# What a ribonuclease P protein wants from a minibinder

The target is the ribonuclease P protein component from a bacterium of the Parcubacteria group.

Target sequence: MLAKKYRLAKEKDFKKIIASGRSFFSPSFRLRYLATNLDFSRLAVIVSAKISKKATVRNRLKRQMREIIRLNLKQIKPGYDILVYFKNQALGKDYHELEQEFISALKKLRLV

Starting design, a 65-residue minibinder: MEERMERIEVLFELMEILEEKMKKDDEEARWLYKMALNIWDNGISSEAIKALKRAVEEYERRREK

In silico complex, binder last:
Amino acid sequence: MLAKKYRLAKEKDFKKIIASGRSFFSPSFRLRYLATNLDFSRLAVIVSAKISKKATVRNRLKRQMREIIRLNLKQIKPGYDILVYFKNQALGKDYHELEQEFISALKKLRLV
Amino acid sequence: MEERMERIEVLFELMEILEEKMKKDDEEARWLYKMALNIWDNGISSEAIKALKRAVEEYERRREK
């Protein structure tokens, strides 16, 4: 479980990412990210209802991604707000594949 | 907090749909996207989200051919 400090939750923070953030496109997800003045990074995970109408499936994906984030949080560069938006292709991937894809994306963005 | 996050998730979903349509110079999609931005500016209410969702669904229905 990701500590509250590291959770993106406030409406104003999401608005800033939409207005000024950058995007990175990956097969299983889209990352939106924005530099901040904080000494740590905050993350949020979004799973569309179009991926699955079953809440159990969407919640499982959210839990998987939050665990991936939690276990890798120390290596994530501080000072960023990061949105992880899942795409349909994520349904065909296991935990290890999602983790590798996530870390690879962060490396390409110089966020790890 | 969870109900607010659910509304935010719906809003992002609708914006993702519209962004894809806007790549094709769709004027109606661009107008709907401006409505989505207004929701962020004026507060994310359940009523506003439901209204935008219905508008996007109607838009998709008309263009589904």

Every structure and every verdict on binding below is computed; nothing here has been measured.

## E13D/E16M/W40L

Q: In the starting design, Glu13 hydrogen-bonds to the target's Ser48 and also touches Lys50. Glu16 forms salt bridges with the target's Arg30 and Arg32 and lies against Tyr85, while Trp40 covers Glu11, Phe14, Lys15 and Ile18. Does the E13D/E16M/W40L substitution tend to improve or spoil binding to the target?

A: It tends to improve it, by prediction, so all three changes are carried forward. Asp13 now hydrogen-bonds to Ser48, Tyr85 and the backbone of Ala49. Met16 keeps Arg30 and Tyr85 without the salt bridges, and Leu40 keeps only Lys15. The richer bonding of Asp13 may help, but the changes came together and none can be credited alone.

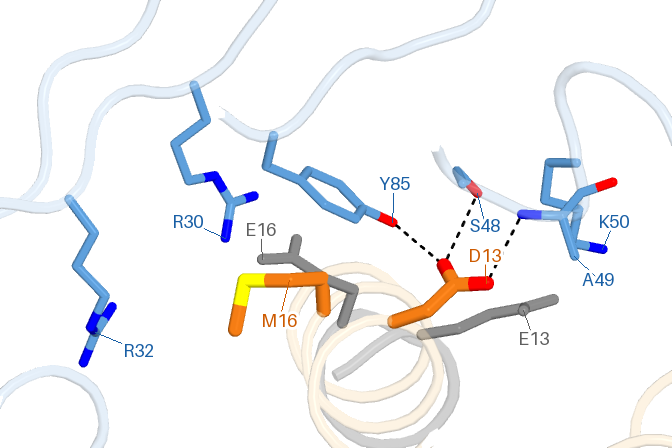
Close-up of E13D and E16M near the target's Arg30, Arg32, Ser48, Ala49, Lys50 and Tyr85, with old side chains gray, new ones orange and target residues blue. Throughout, dashed lines are the polar contacts of just the one model drawn; the text follows the consensus of the predictions, so the two can differ.

## F12E/I17T/E20Y

Q: Phe12 of the parent nestles among the target's Ile18, Arg32, Ile46, Leu83 and Tyr85. Ile17 rests on Lys50, and Glu20 pairs with Arg30. How would binding to the target shift if the binder took on F12E/I17T/E20Y?

A: It would probably weaken a great deal, and the parent stays. The model no longer places the binder with confidence, so there are no new contacts to read. A charge at position 12, among largely nonpolar neighbours, is a plausible culprit, though the other two changes may share the blame.

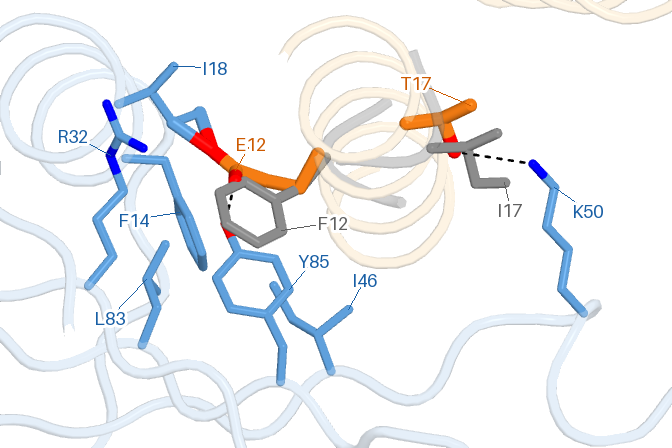
Close-up of F12E and I17T near the target's Phe14, Ile18, Arg32, Ile46, Lys50, Leu83 and Tyr85.

## R4Q/L40A/E60D

Q: Arg4 forms a salt bridge with the target's Glu11, Leu40 lies on Lys15, and Glu60 pairs with Lys50. Is R4Q/L40A/E60D a neutral change as far as binding goes?

A: No, it's predicted to be detrimental, and the parent is kept. Again the binder has no dependable placement. Gln4 gives up a positive charge that faced an acid, and Ala40 offers less surface; either could contribute, but this design can't separate them.

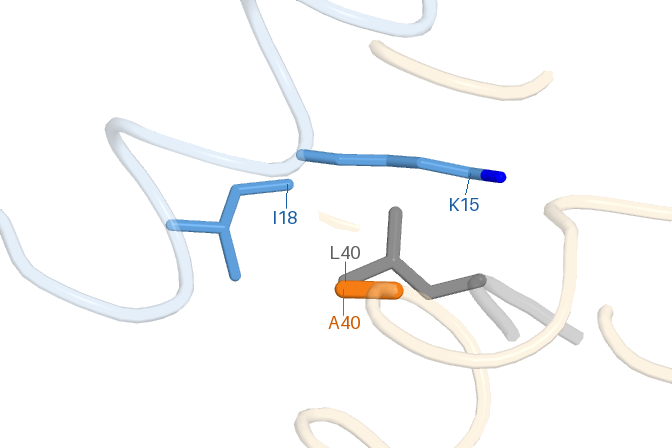
Close-up of L40A near the target's Lys15 and Ile18.

## F12D/K23F/I44K

Q: Phe12 still sits in its mostly nonpolar surroundings, Lys23 just grazes the target's Phe25, and Ile44 rests against Glu11. Does the F12D/K23F/I44K variant show enhanced affinity over the parent?

A: No, the predicted affinity is greatly diminished, and none of the changes is kept. The modelled position of the binder is too uncertain to interpret. As with Glu12 earlier, an acid at position 12 may be poorly tolerated, but the company it keeps here prevents a firm conclusion.

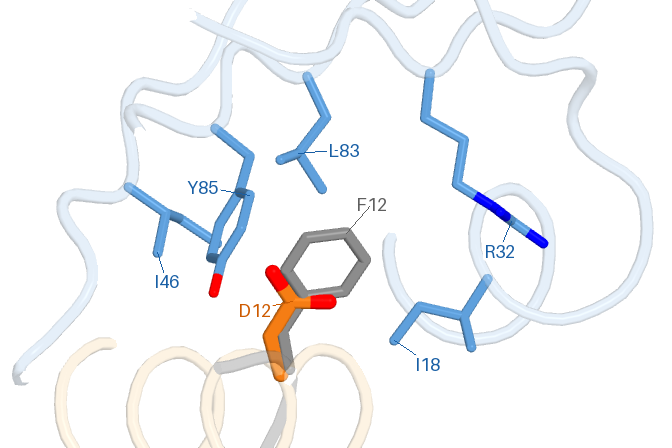
Close-up of F12D, with the variant laid onto the earlier design's pose, near the target's Ile18, Arg32, Ile46, Leu83 and Tyr85.

## E20D

Q: Glu20 of the parent forms a salt bridge with the target's Arg30. What's the verdict on E20D, which keeps the charge but shortens the side chain?

A: Favourable: predicted binding improves, and Asp20 joins the parent. It pairs with both Arg30 and Lys87. Meeting two positive charges instead of one is the likely benefit, and here the change stands alone.

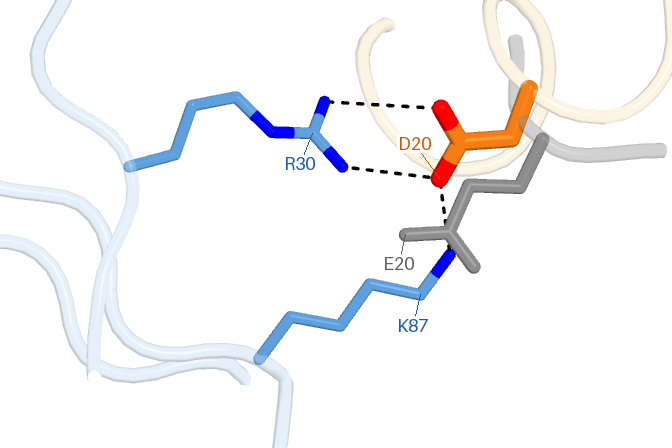
Close-up of E20D near the target's Arg30 and Lys87.

## E19H

Q: Glu19 forms a salt bridge with the target's Arg32. Does replacing it, as E19H, tend to improve or spoil binding to the target?

A: It tends to spoil it, according to the model, so Glu19 stays. His19 lies against Ile18 instead. Elsewhere Glu9 gains a salt bridge with Arg66, Phe12 reaches Phe14 and Met16 reaches Ile18, yet these gains don't rescue the design. Losing a negative charge beside a basic patch probably costs more.

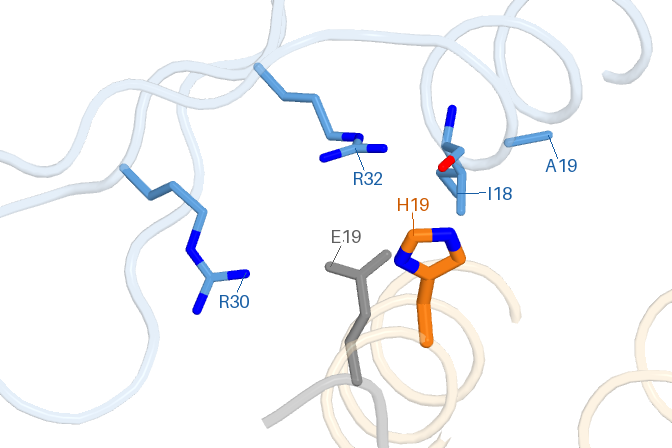
Close-up of E19H near the target's Ile18, Ala19, Arg30 and Arg32.

## R4M/E9P/I17V

Q: In the parent, Arg4 only brushes the target's Glu11. Glu9 touches Ile46 and forms a salt bridge with Lys62, and Ile17 lies on Lys50. How would binding shift if the binder took on R4M/E9P/I17V?

A: It would likely weaken severely, and the parent is unchanged. No trustworthy placement emerges. Proline fits badly inside a helix, and Pro9 also lacks the charge that met Lys62, so it is the natural suspect, though not an isolated one.

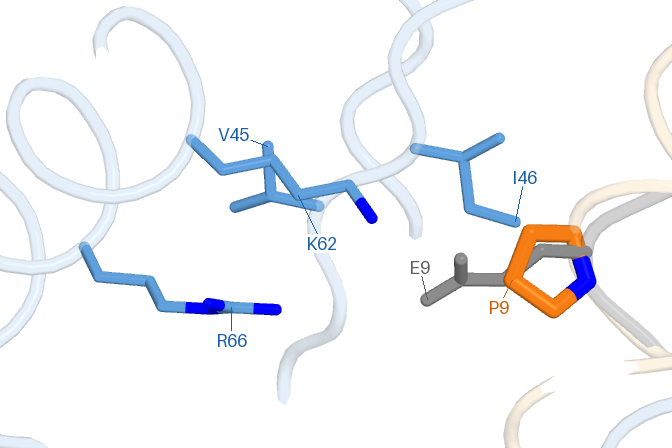
Close-up of E9P, with the variant laid onto the earlier design's pose, near the target's Val45, Ile46, Lys62 and Arg66.

## K23E

Q: Lys23 has only a glancing contact with the target's Phe25. Is K23E a neutral change as far as binding goes?

A: No, it's predicted to be detrimental, and Lys23 stays. Glu23 has no lasting contact with the target, while Met16 now touches Arg30 and Glu19 pairs with it. Those contacts look helpful, so the interface doesn't explain the loss.

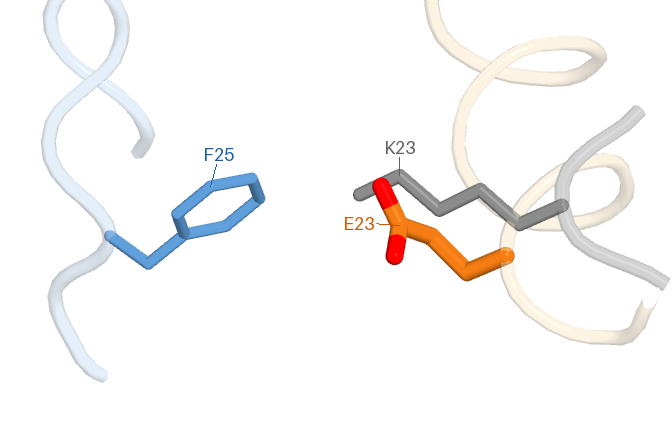
Close-up of K23E near the target's Phe25.

## D13A/D41H/E60S

Q: Asp13 hydrogen-bonds to the target's Ser48, Tyr85 and the backbone of Ala49. Asp41 forms a salt bridge with Lys15, and Glu60 another with Lys50. Does the D13A/D41H/E60S variant show enhanced affinity over the parent?

A: No, it's much diminished in the prediction, and all three acids are retained. Ala13 keeps only Tyr85, His41 grazes Ala19, and Ser60 loses the target. Met16 and Glu19 gain contacts with Arg30, but Asp20 drops Lys87. Removing three negative charges from a basic surface is a likely cause, with the shares unknown.

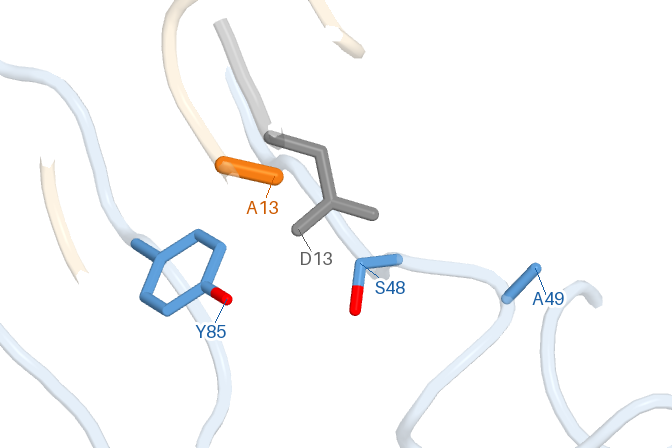
Close-up of D13A near the target's Ser48, Ala49 and Tyr85.

## F12T/D25G/Y33F

Q: Phe12 touches the target's Ile18, Arg32, Ile46, Leu83 and Tyr85. Asp25 has no lasting contact, and Tyr33 skims Ile18. What's the verdict on F12T/D25G/Y33F?

A: Favourable: modelled binding improves, and all three changes are carried forward. Thr12 touches Phe14, Ile18 and Ile46, and Phe33 settles against Ile18. Gly25 remains clear of the target. Glu9 also pairs with Arg66, Met16 meets Arg30 and Leu37 reaches Lys15. The less polar Phe33 may suit Ile18 better, but the benefit belongs to the set.

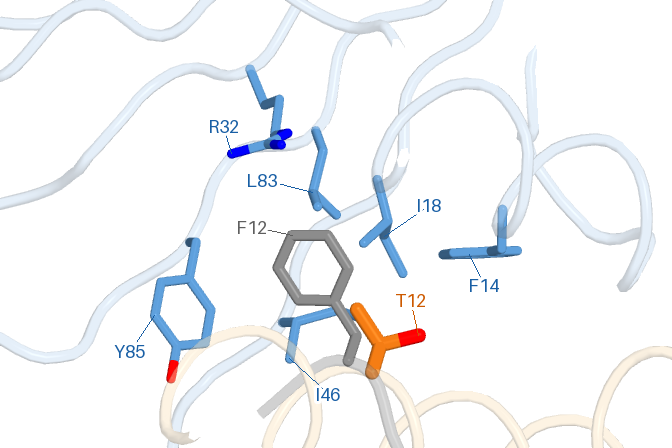
Close-up of F12T near the target's Phe14, Ile18, Arg32, Ile46, Leu83 and Tyr85.

## I44A

Q: Ile44, in a loop, rests against the target's Glu11. Does trimming it, as I44A, tend to improve or spoil binding to the target?

A: Seems to do neither, by prediction, and the parent keeps Ile44. Ala44 scarcely meets Glu11, and Leu37 loses Lys15. Ile44's bulk apparently contributes little.

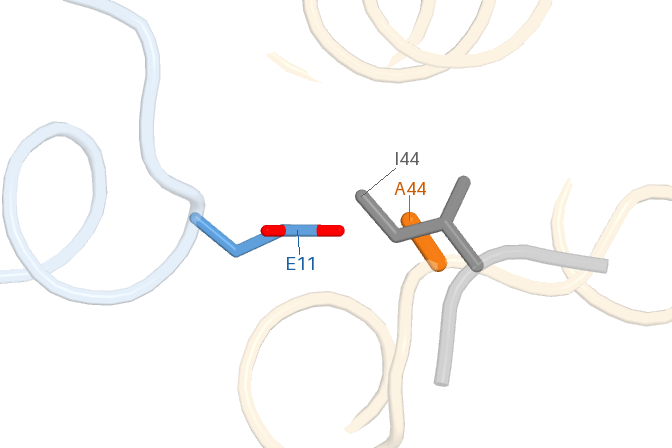
Close-up of I44A near the target's Glu11.

## M15H

Q: Met15 lies against the target's Ile18. How would binding to the target shift if the binder took on M15H?

A: It would probably weaken a great deal, so Met15 stays. His15 still touches Ile18, and Glu19 gains a salt bridge with Arg30, but Thr12 loses Phe14 and Leu37 loses Lys15. A more polar side chain is likely a poorer partner for Ile18.

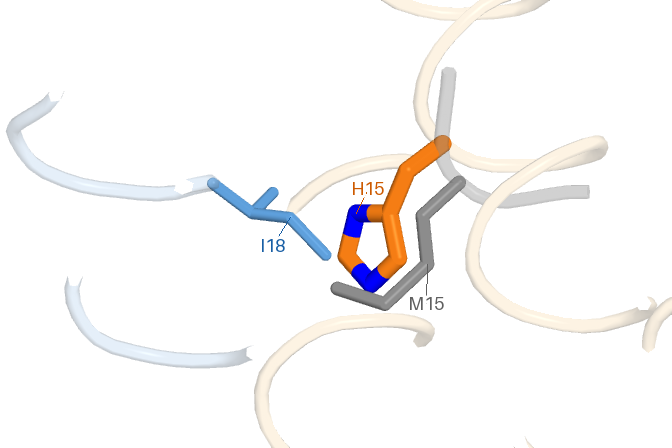
Close-up of M15H near the target's Ile18.

## R4T/T12D/L40F

Q: Arg4 forms a salt bridge with the target's Glu11, Thr12 touches Phe14, Ile18 and Ile46, and Leu40 covers Glu11 and Lys15. Is R4T/T12D/L40F a neutral change as far as binding goes?

A: No, it's predicted to be strongly detrimental, and nothing is kept. The binder shifts on the target. Asp12 pairs with Arg30 and Arg32 and hydrogen-bonds to Tyr85, Phe40 covers Phe14, Lys15 and Ile18, and Asp13 pairs with Lys50. Thr4 barely meets Glu11, however, while Met5 loses Ala9, Ile8 loses Glu11 and Glu9 loses Arg66. The new salt bridges apparently don't repay what the shift costs.

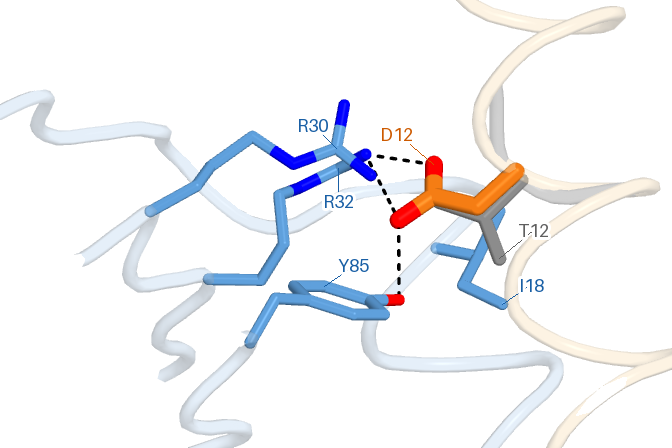
Close-up of T12D, with the old binder laid onto the new pose, near the target's Ile18, Arg30, Arg32 and Tyr85.

## L52F

Q: Leu52, on the third helix, has no lasting contact with the target. Does the L52F variant show enhanced affinity over the parent?

A: Yes, predicted affinity is enhanced, and Phe52 is carried forward. It doesn't touch the target either, and Thr12 even loses Phe14. The contacts don't explain the gain; an effect within the binder is possible but unproven.

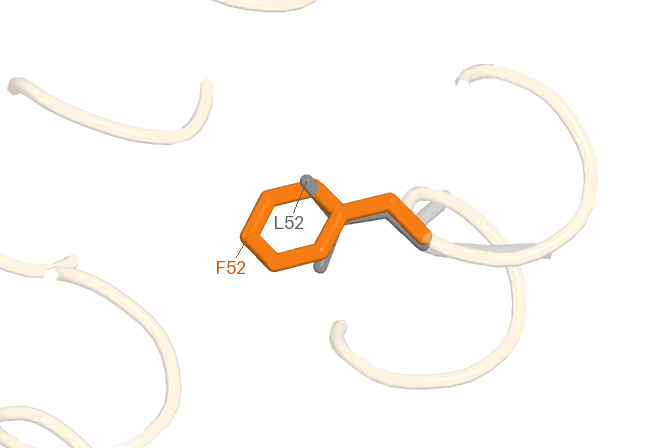
Close-up of L52F, with no target residue close enough to be drawn.

## M16E

Q: Met16 lies against the target's Arg30, Arg32 and Tyr85. What's the verdict on M16E, which puts an acid back here?

A: Unfavourable, with much weaker binding predicted, so Met16 stays. Glu16 pairs with Arg30 and Lys87 and touches Tyr85, and Glu19 also pairs with Arg30. But Asp20 loses Arg30, Asp13 loses Tyr85, and the binder's Lys23 comes close to Arg30, like charge near like. The added acid probably competes with neighbours that already serve these basic residues.

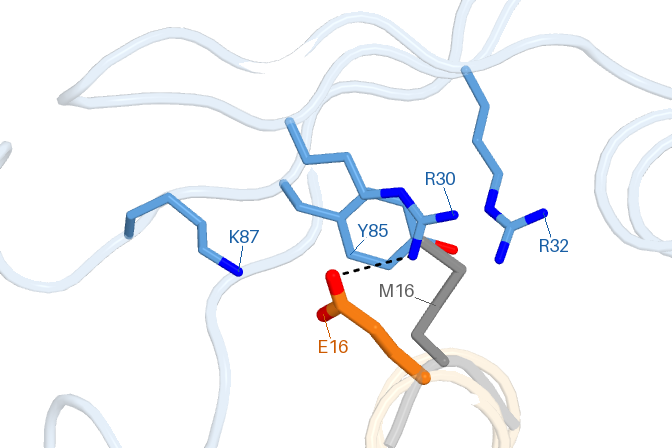
Close-up of M16E near the target's Arg30, Arg32, Tyr85 and Lys87.

## D26S/W31R/S45K

Q: Asp26, Trp31 and Ser45 all lack lasting contact with the target. Does the D26S/W31R/S45K substitution tend to improve or spoil binding?

A: Seems to do neither in the model, and the parent stands. Ser26, Arg31 and Lys45 don't engage the target either, which fits the flat result.

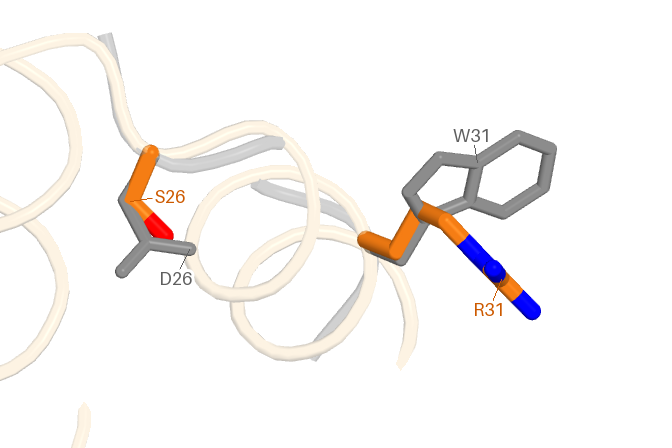
Close-up of D26S and W31R, with no target residue close enough to be drawn.

## T12V/D41A/A51S

Q: Thr12 now touches only the target's Ile18, Asp41 forms a salt bridge with Lys15, and Ala51 is out of contact. How would binding shift if the binder took on T12V/D41A/A51S?

A: It would probably not shift, and the parent is kept. Val12 reaches Phe14, Ile18 and Ile46. Ala41 still touches Lys15 but without the salt bridge, Leu37 loses Lys15, and Ser51 stays out of contact. Gains at position 12 may offset losses around Lys15, though the set can't show it.

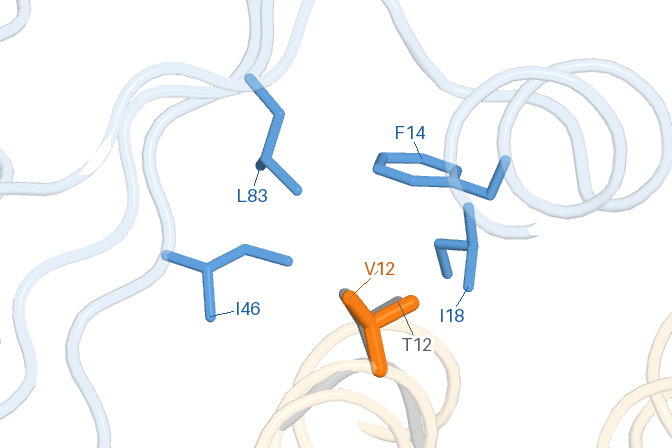
Close-up of T12V near the target's Phe14, Ile18, Ile46 and Leu83.

## I44Q

Q: Ile44 still rests against the target's Glu11. Is I44Q, a polar replacement, a neutral change as far as binding goes?

A: No, it's predicted to be detrimental, and Ile44 remains. Gln44 keeps touching Glu11 and adds a hydrogen bond to it, yet the design falls behind. Since Ala44 was neutral, polarity looks a likelier problem than lost bulk.

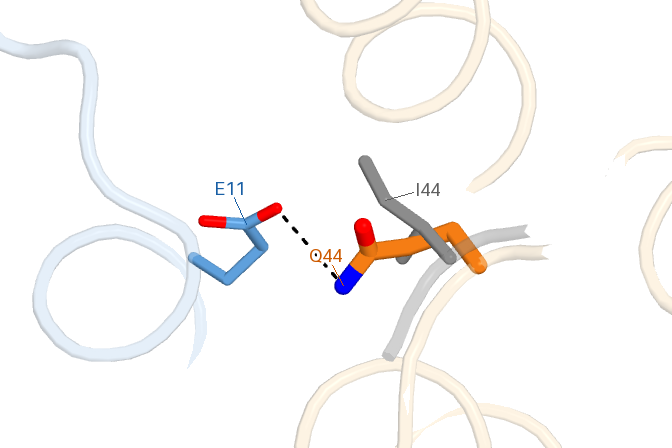
Close-up of I44Q near the target's Glu11.

## The best design

The best design overall is the parent that L52F produced. It carries E13D/E16M/W40L, E20D, F12T/D25G/Y33F and L52F, and is predicted to bind far better than the start.

Final design: MEERMERIEVLTDLMMILEDKMKKGDEEARWLFKMALNILDNGISSEAIKAFKRAVEEYERRREK

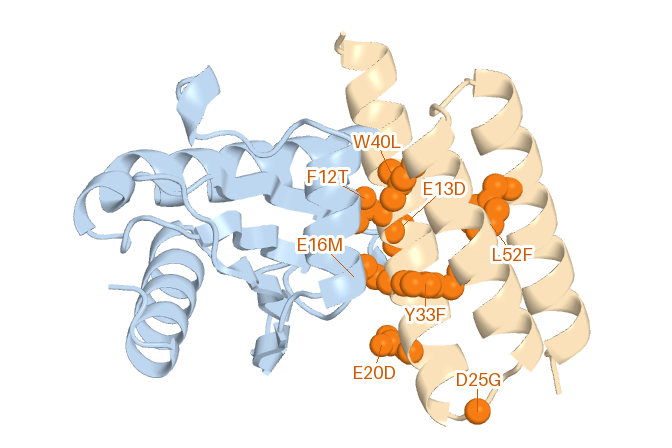
The whole final complex, with the target pale blue, the binder pale orange and the side chains that differ from the start shown as orange spheres.

## What this target wants from a binder

The predictions favor a first helix that carries most of the interface, with acids placed precisely against the target's basic residues. Asp20 is the clearest case, serving Arg30 and Lys87, and Glu19 should stay acidic for Arg32. Asp13 suits Ser48, Ala49 and Tyr85, though its removal was tried only alongside other changes. Glu9, facing Lys62 and Arg66, and Glu60, facing Lys50, also look worth keeping, on similarly shared evidence.

More acid is not always better. Position 16 favors uncharged Met beside Arg30, Arg32 and Tyr85, and position 15 favors Met over His against Ile18. At position 12, Thr or Val appears acceptable, while every design with an acid there fared far worse, always in company.

Around the target's Glu11, Arg4 offers a matching charge, and each set that replaced it lost ground. Position 44 tolerates Ile or Ala but not Gln. Leu40 belongs to a winning set, and both sets that altered it afterwards did worse. Avoid proline within the first helix as a precaution, and keep Lys23 rather than Glu. Finally, Phe52 is a reminder that a helpful change needn't touch the target, even when the reason stays open.